Substitutions in a minibinder against ribonuclease VapC

The target is ribonuclease VapC: MPRALIDTTVLFAAVYRRDSSHEAALPILKGTDRGSLPEAVVLDYVLAETLNGLTTHAGHNAAVDLLDRIEENSCFHIDSLNADAFATGKALFRQHEPLSFVDSCIIAYMQTEGLGYLYAFDDDFDAIEDVYRLDTATNPYDPN

Starting binder: DRDREFLRAAGLDSPRARAAFRIYRRTVARALAERDDLSPRQKEAKRRRFGERFAELYRRARERHGDLDRRQARDLLADLLRRVRRSSRFLGPD

Predicted starting complex, target first:
């Protein structure tokens, strides 16, 4: 099954109604859930940022609910960096001042797994040549 | 019996587990029938994932408590059914 990553800005916005990007994020997550978009890879660092943010803004019960929904949905996959990918992430972080450590780890994961597509609202990713950022509910494997 | 085969492969086959799984499977089927936006293939993928979650959570309960008595199995099933109702759509009904 074709896959794409989803970053914190999209995942958090979709599940937190007060986020200014909520309306933009909803179609992406709904498309993932119904199989019209690629299956979503949620990197463990992205999950950590999302659950911590949701705990702060909406409470522990909301964060547990999201974790359960991700674990119980066949269209979402939680994954982590192996040792080689983590080394790449550290190197990318040292090289690219605008990128957060989590952003660098996302790129490292994508390079290691051979994935080119990322749903994200952060345009700092546009500086990375082999990352194709998507900020709408467009399926890059079937754009029509 | 596909239910028995599934539970046996997961190491969970027992009369109590079969009874719980039958109820769970029917609830999953009902929830997915409401998903008019999904093809039969997509519903099958979601059904299989829910089945895997049943096995995972039932196994954890057995590891914690040993063989489940009737009350423990009832409480676990109630939790599993709540999870299906909550998670049959990722974002819930609008």
């Amino acid at each position: 099954m074709p896959r794409a990553l989803i970053d914190t800005t999209v995942l958090f916005a979709a599940v937190y109604r007060r986020d200014s990007s909520h309306e933009a994020a909803l179609p992406i997550l709904k498309g993932t859930d119904r199989g019209s978009l690629p299956e979503a890879v949620v990197l463990d660092y992205v999950l950590a940022e999302t659950l911590n943010g949701l705990t702060t803004h909406a409470g522990h019960n909301a964060a547990v609910d999201l974790l359960d929904r991700i674990e119980e949905n066949s269209c979402f996959h939680i994954d982590s960096l192996n040792a080689d990918a983590f080394a790449t992430g550290k190197a990318l972080f040292r090289q690219h001042e605008p990128l957060s450590f989590v952003d660098s780890c996302i790129i490292a994961y994508m390079q290691t797994e051979g994935l080119g597509y990322l749903y994200a609202f952060d345009d700092d990713f546009d500086a990375i040549e082999d990352v194709y950022r998507l900020d709408t509910a467009t399926n890059p494997y079937d754009p029509n | 019996d596909r239910d028995r085969e599934f539970l046996r492969a997961a190491g969970l086959d027992s009369p109590r587990a079969r009874a719980a799984f039958r109820i769970y499977r029917r609830t999953v089927a009902r929830a997915l029938a409401e998903r008019d936006d999904l093809s039969p293939r997509q519903k099958e993928a979601k059904r299989r994932r829910f089945g895997e979650r049943f096995a995972e959570l039932y196994r954890r309960a057995r590891e914690r408590h040993g063989d489940l008595d009737r009350r423990q199995a009832r409480d676990l099933l109630a939790d599993l059914l709540r999870r299906v109702r909550r998670s049959s759509r990722f974002l819930g009904p609008d």

All structures and binding effects described here are computed predictions, not measurements.

1. The first mutant has methionine in place of Ser87, a residue in binder helix 4 that rests against target Glu72 and hydrogen-bonds to it. It is expected to be a weaker binder, so the starting sequence remains the working design. No reliable binding geometry emerges, possibly because the methionine side chain cannot donate a hydrogen bond.

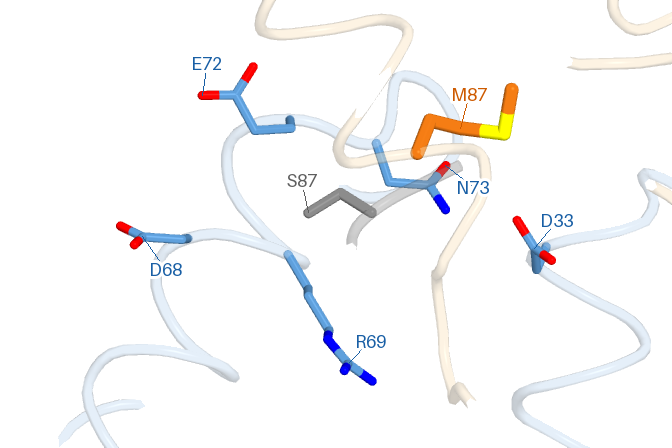
Methionine (orange) in place of binder Ser87 (gray), with target Asp33, Asp68, Arg69, Glu72 and Asn73 in blue. Here and below, any dashes link polar atoms that lie close in one sampled model; the text follows the consensus of the predictions, so the two can differ.

2. Phenylalanine goes in place of Leu91, which touches target Lys30 from binder helix 4. The modelled interface improves, and Phe91 enters the working design. The ring keeps the Lys30 contact and also reaches target Ala14, Val15, Leu26 and Leu29, probably covering this nonpolar patch more fully.

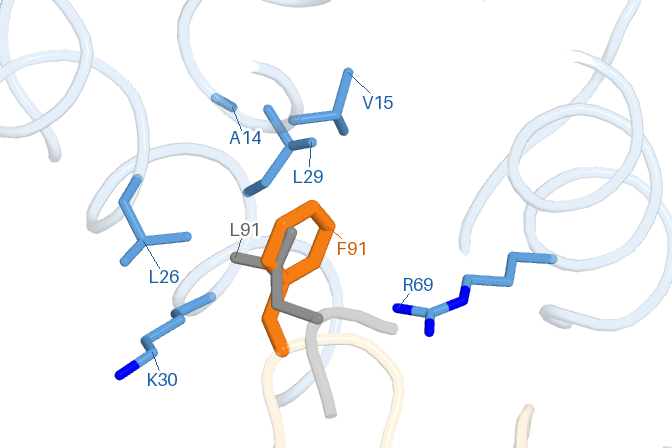
Phenylalanine in place of binder Leu91, with target Ala14, Val15, Leu26, Leu29 and Lys30.

3. This mutant carries glutamine in place of Gly92, a binder loop residue with no lasting target contact. Predicted binding is essentially unchanged, and glycine stays. The glutamine only grazes target Lys30 and Asp33, while binder Phe91 loses touch with target Ala14.

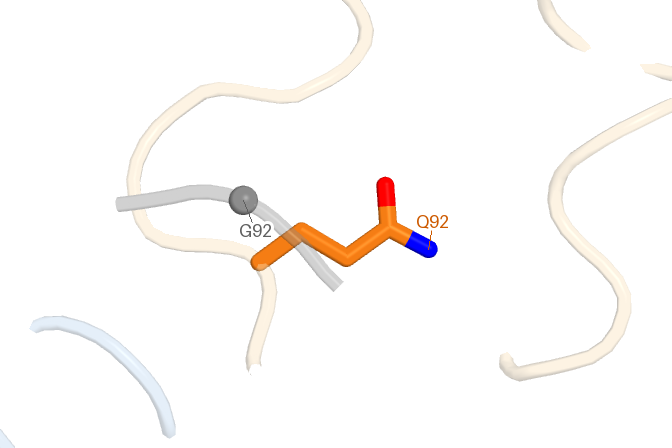
Glutamine in place of binder Gly92, with no target residue near enough to show.

4. Glutamate is tried in place of Leu38, a binder loop residue lying against target Arg34. The modelled interface deteriorates sharply, and leucine is retained. Although glutamate could in principle pair with arginine, the mutant has no dependable placement on the target. Nonpolar contact with Arg34 may matter more here than an opposite charge.

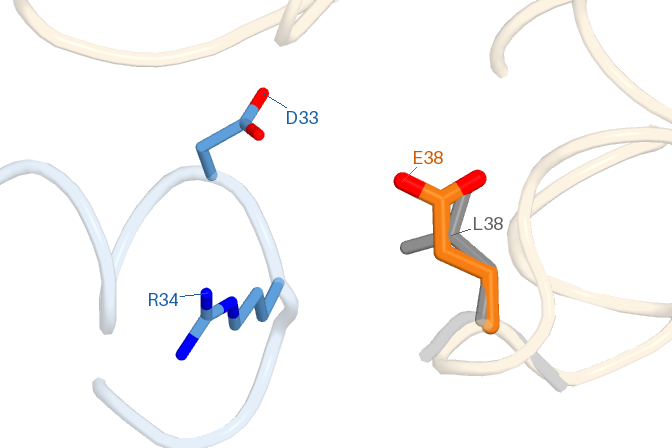
Glutamate in place of binder Leu38, overlaid on the earlier design's pose, with target Asp33 and Arg34.

5. Binder helix 3 receives arginine in place of Lys46 and proline in place of Phe50. The lysine forms a salt bridge with target Asp33 and hydrogen-bonds to its backbone and to target Asn73; the phenylalanine just brushes target Glu72. The mutant is expected to be a much weaker binder and is dropped. It yields no trustworthy complex. Proline may disrupt the helix, or arginine may fit the lysine's site poorly, but the effects cannot be separated.

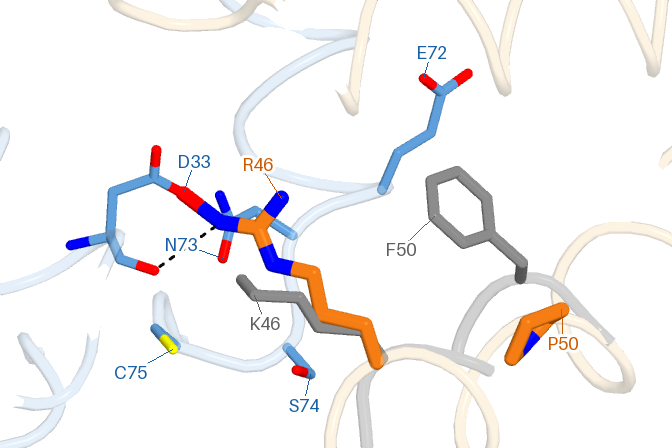
Arginine and proline in place of binder Lys46 and Phe50, with target Asp33, Glu72, Asn73, Ser74 and Cys75.

6. Alanine in place of Ile23 comes with isoleucine in place of Gln42. Ile23, in binder helix 2, has no regular target contact, while Gln42, in helix 3, hydrogen-bonds to the backbone of target Arg34. The modelled interface improves greatly, and both substitutions join the working design. Ala23 stays out of contact, whereas Ile42 settles against target Arg34 and Gly35. Close packing may be worth more there than the hydrogen bond, though this pair alone cannot assign the credit.

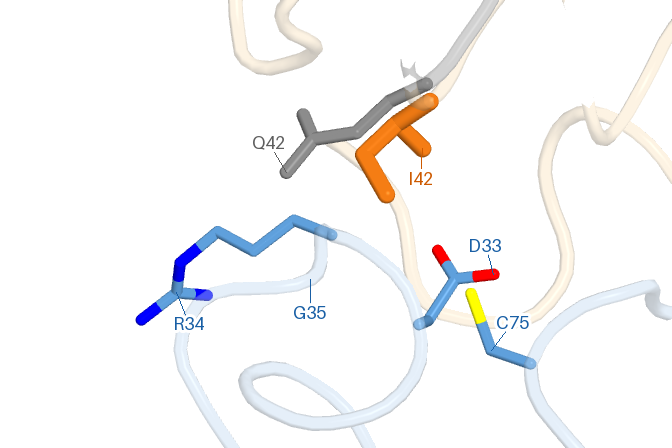
Isoleucine in place of binder Gln42, with target Asp33, Arg34, Gly35 and Cys75.

7. The binder takes glutamate in place of Ala9, which is off the interface in helix 1, and threonine in place of Ser87, which hydrogen-bonds to target Glu72. The modelled interface holds about level, and neither is kept. Glu9 makes no persistent contact. Thr87 preserves the hydrogen bond and also touches target Asp68 and Arg69. Binder Arg49 gains contacts while binder Arg53 and Arg86 lose some, so the changes may cancel.

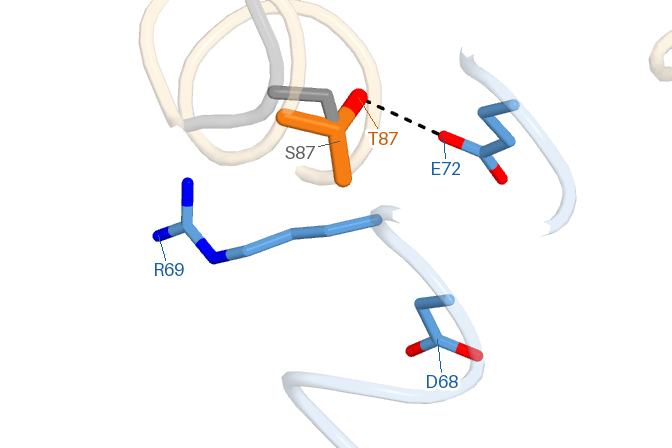
Threonine in place of binder Ser87, with target Asp68, Arg69 and Glu72.

8. Tryptophan goes in place of Arg53, and isoleucine in place of Phe90. From binder helix 3, Arg53 forms salt bridges with target Asp68, Glu71 and Glu72; from helix 4, Phe90 contacts target Val15, Leu66 and Arg69. A far weaker binder is expected, so the working design stands. Trp53 lies against target Glu72 and Ser74, and Ile90 against target Arg69, Ile70 and Phe76, while binder Arg83 and Arg86 also lose salt bridges. Reduced charge pairing, the missing phenyl ring or both could be responsible.

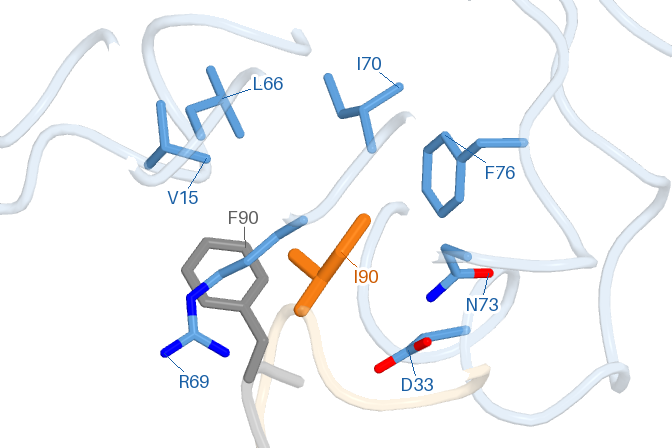
Isoleucine in place of binder Phe90, with target Val15, Leu66, Arg69, Ile70 and Phe76.

9. Leucine is tested in place of binder Lys46, the helix 3 partner of target Asp33 and Asn73. The modelled interface deteriorates severely, and lysine stays. No convincing bound arrangement is found. Leucine offers hydrocarbon without an amino group, which suggests that the lysine's charge and hydrogen bonds are important.

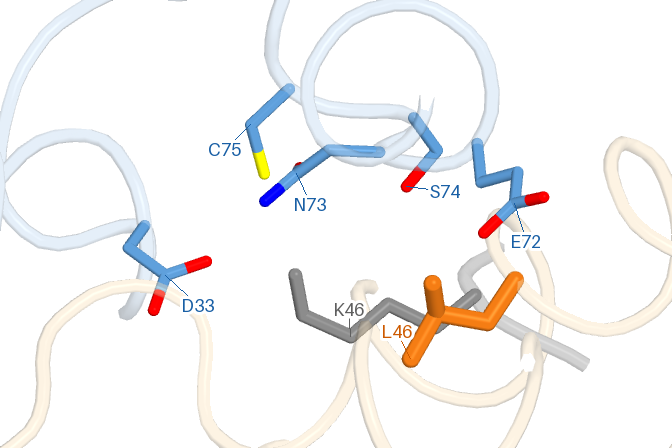
Leucine in place of binder Lys46, with target Asp33, Glu72, Asn73, Ser74 and Cys75.

10. This mutant combines tyrosine in place of Leu38, the binder loop residue against target Arg34, with histidine in place of Arg49. That helix 3 arginine hydrogen-bonds to the backbone of target Glu71 and touches target Glu72 and Ser74. The mutant is expected to be a much weaker binder and is set aside. Tyr38 keeps the Arg34 contact and hydrogen-bonds to target Asp33. His49 touches target Glu72, Asn73 and Ser74 but misses the backbone bond, and binder Arg53 and Arg86 lose salt bridges. These losses may outweigh the gains, though neither substitution is isolated.

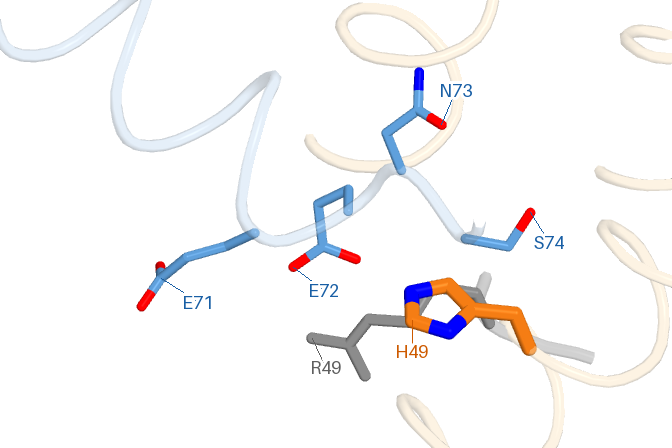
Histidine in place of binder Arg49, with target Glu71, Glu72, Asn73 and Ser74.

11. Phenylalanine in place of Tyr24, off the interface in binder helix 2, accompanies valine in place of Ile42, which sits against target Arg34 and Gly35. The modelled interface deteriorates markedly, and both are discarded. Phe24 remains out of contact, Val42 only skims target Asp33, Arg34 and Gly35, and binder Arg86 loses its salt bridge to target Glu72. Valine, a carbon smaller, may lack the necessary reach, although an effect of Phe24 on the binder's fold is also possible.

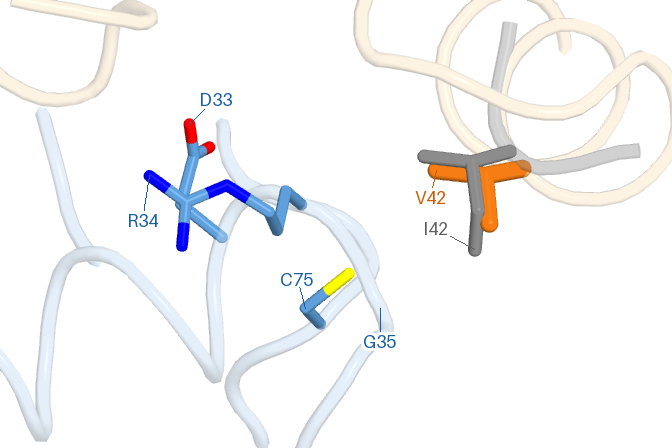
Valine in place of binder Ile42, with target Asp33, Arg34, Gly35 and Cys75.

12. Tyrosine goes in place of Ala45, a residue of binder helix 3 in faint contact with target Ser74. The result is expected to be a far weaker binder, and alanine remains. The complex cannot be modelled with confidence; a plausible reason is that the ring needs more room than this position offers.

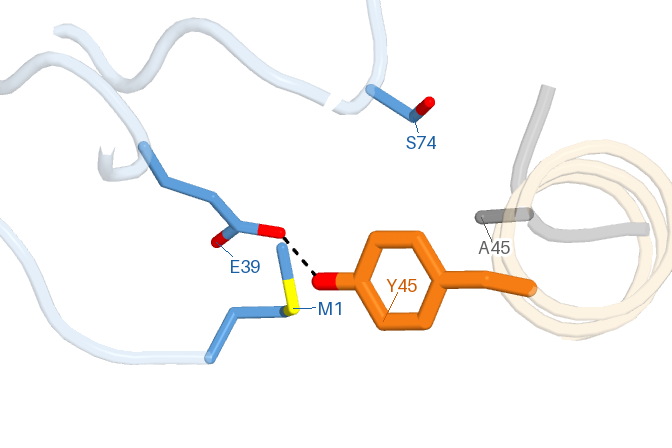
Tyrosine in place of binder Ala45, with target Met1, Glu39 and Ser74.

13. The substitution is lysine in place of Arg35, a binder loop residue salt-bridged to target Asp33. The modelled interface deteriorates greatly, so arginine is kept. Lys35 has no stable target contact, and binder Lys46 loses its hydrogen bond to target Asn73, although binder Asp37 gains a salt bridge to target Arg34. Positive charge alone seems insufficient without arginine's reach and broad guanidinium group.

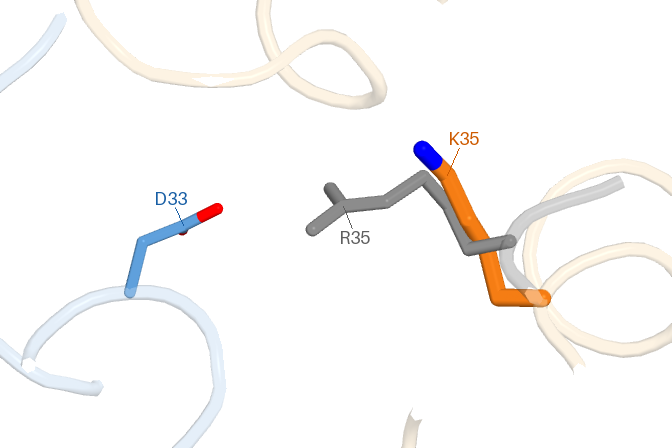
Lysine in place of binder Arg35, with target Asp33.

14. Aspartate is tried in place of binder Arg49, which meets the target at Glu72, Ser74 and the backbone of Glu71. A much weaker binder is expected, and the working design is unchanged. The mutant finds no well-defined position on the target. A short, acidic side chain probably forfeits the backbone hydrogen bond and is repelled by the target's glutamates.

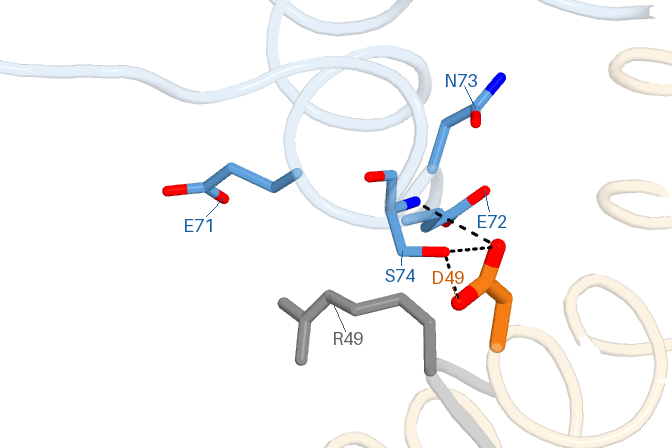
Aspartate in place of binder Arg49, with target Glu71, Glu72, Asn73 and Ser74.

15. Asparagine goes in place of binder Lys46, which links target Asp33 and Asn73. The modelled interface deteriorates steeply, and lysine is again retained. Asn46 hydrogen-bonds to target Ser74 instead. Despite some new contacts nearby, binder Arg53 loses its salt bridges to target Asp68 and Glu72. A shorter, neutral side chain apparently cannot do the lysine's job, even when polar.

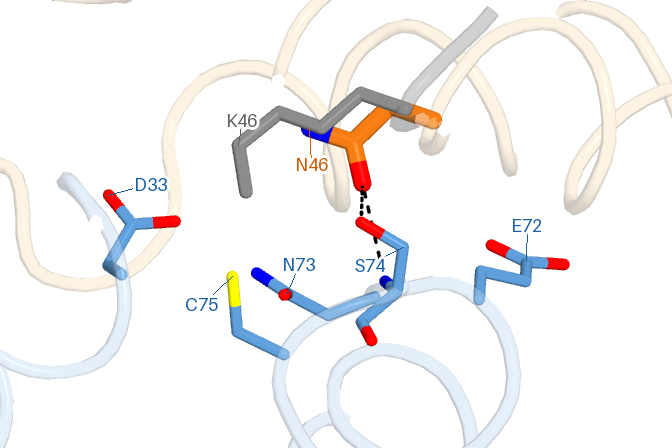
Asparagine in place of binder Lys46, with target Asp33, Glu72, Asn73, Ser74 and Cys75.

16. This mutant has proline in place of Arg89, a residue of binder helix 4 with no consistent target contact in the working design. It is expected to be a weaker binder and is not adopted. Pro89 does not engage the target either, so contacts do not explain the result. Proline may distort the helix just before binder Phe90 and Phe91.

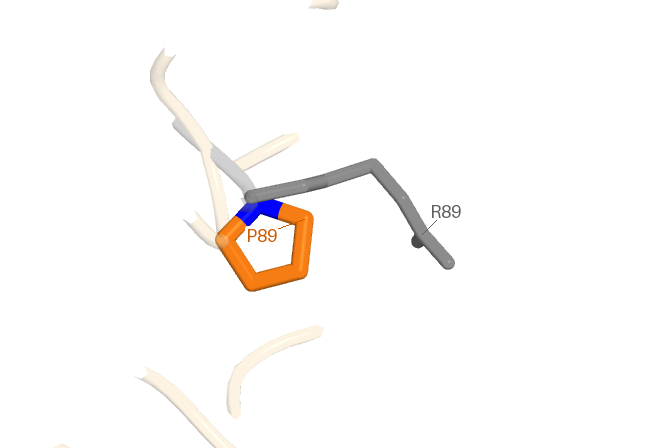
Proline in place of binder Arg89, with no target residue near enough to show.

17. The binder receives tyrosine in place of Phe50, which grazes target Glu72, and leucine in place of Phe91, which now touches target Leu29, Lys30 and Asp33. Predicted binding is about the same, and both phenylalanines stay. Tyr50 still grazes Glu72, Leu91 keeps Leu29 and Lys30, and binder Arg53 gains packing against target Glu71. The advantage of Phe91 in mutant 2 may have faded in this background, or Tyr50 may offset its loss.

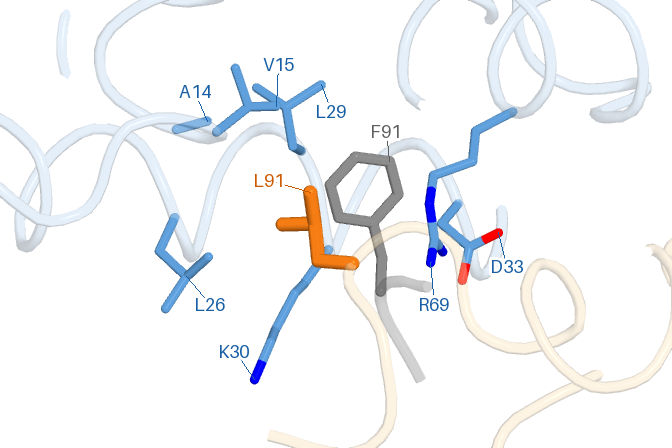
Leucine in place of binder Phe91, with target residues including Leu26, Leu29, Lys30 and Asp33.

18. Tryptophan goes in place of binder Ser87, the helix 4 hydrogen-bond partner of target Glu72. The mutant is expected to be a stronger binder and becomes the working design. Trp87 hydrogen-bonds to target Asp33 instead, and binder Phe90 gains contact with target Leu26. Serine, threonine and tryptophan can all donate a hydrogen bond to a carboxylate, which may explain why they suit this position better than methionine does in the starting background.

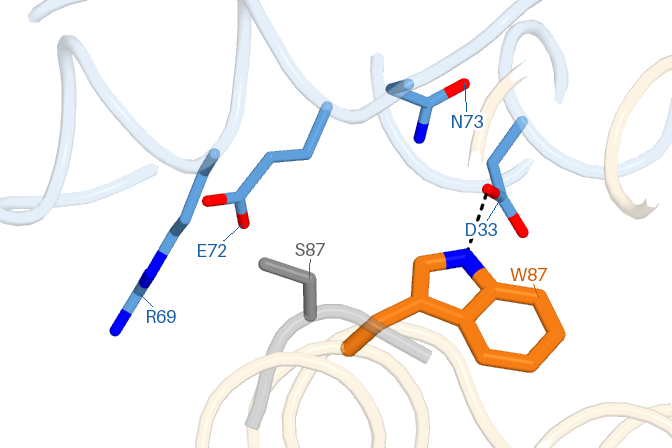
Tryptophan in place of binder Ser87, with target Asp33, Arg69, Glu72 and Asn73.

19. Glutamine in place of binder Ile42, which lies against target Arg34 and Gly35, restores the starting residue. The modelled interface deteriorates sharply, and isoleucine stays. Gln42 makes only glancing contact with target Asp33, Arg34, Gly35 and Cys75. Because binder Ala23 is unchanged, this isolates position 42 and suggests that isoleucine's packing accounts for much of the gain in mutant 6.

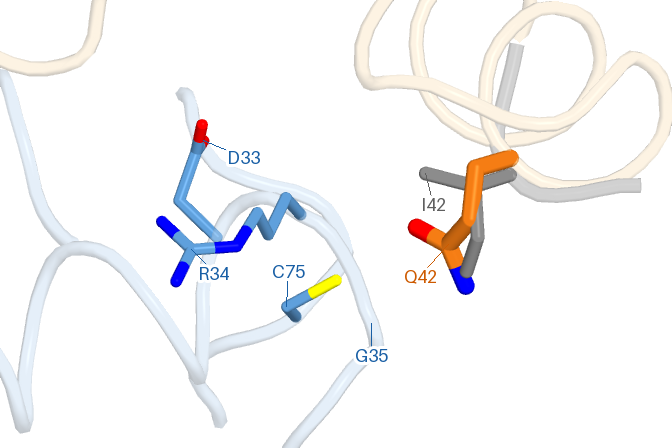
Glutamine in place of binder Ile42, with target Asp33, Arg34, Gly35 and Cys75.

The best design overall is mutant 18, which differs from the start by Ala23, Ile42, Trp87 and Phe91. Its interface is confidently modelled, and it is expected to be a much stronger binder than the starting sequence.

Final binder: DRDREFLRAAGLDSPRARAAFRAYRRTVARALAERDDLSPRIKEAKRRRFGERFAELYRRARERHGDLDRRQARDLLADLLRRVRRWSRFFGPD

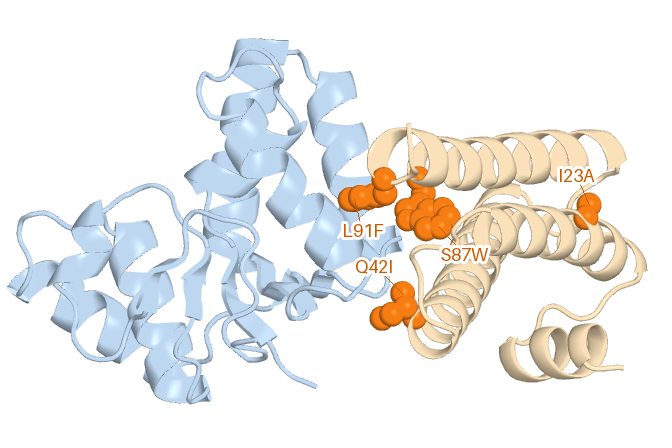
The final complex, with the target in pale blue, the binder in pale orange and side chains that differ from the start as orange spheres.

Against this target, the predictions favor long, positively charged side chains facing the acidic surface. Binder Arg35 and Lys46 pair with target Asp33, while binder Arg53, Arg83 and Arg86 cover target Asp65, Asp68, Glu71 and Glu72. Binder Arg49 reaches the backbone of target Glu71. Shape appears to matter alongside charge, since lysine does not stand in for Arg35.

The predictions also favor close nonpolar packing beside these charges. Binder Leu38 and Ile42 rest on target Arg34, with isoleucine strongly preferred to glutamine at 42. Binder Phe90 and Phe91 cover target Val15, Leu26, Leu29 and Lys30, though the need for a ring at 91 is less certain. Binder position 87 appears to want a hydrogen-bond donor, and tryptophan directed at target Asp33 is the best of those tried.

The binder substitutions that the predictions disfavor are acidic residues at 38 or 49, neutral ones at 46, a bulky ring at 45, methionine at 87 and proline within an interface helix. Changes at 53 and 90, and valine at 42, also warrant caution, although they are tested only in double mutants.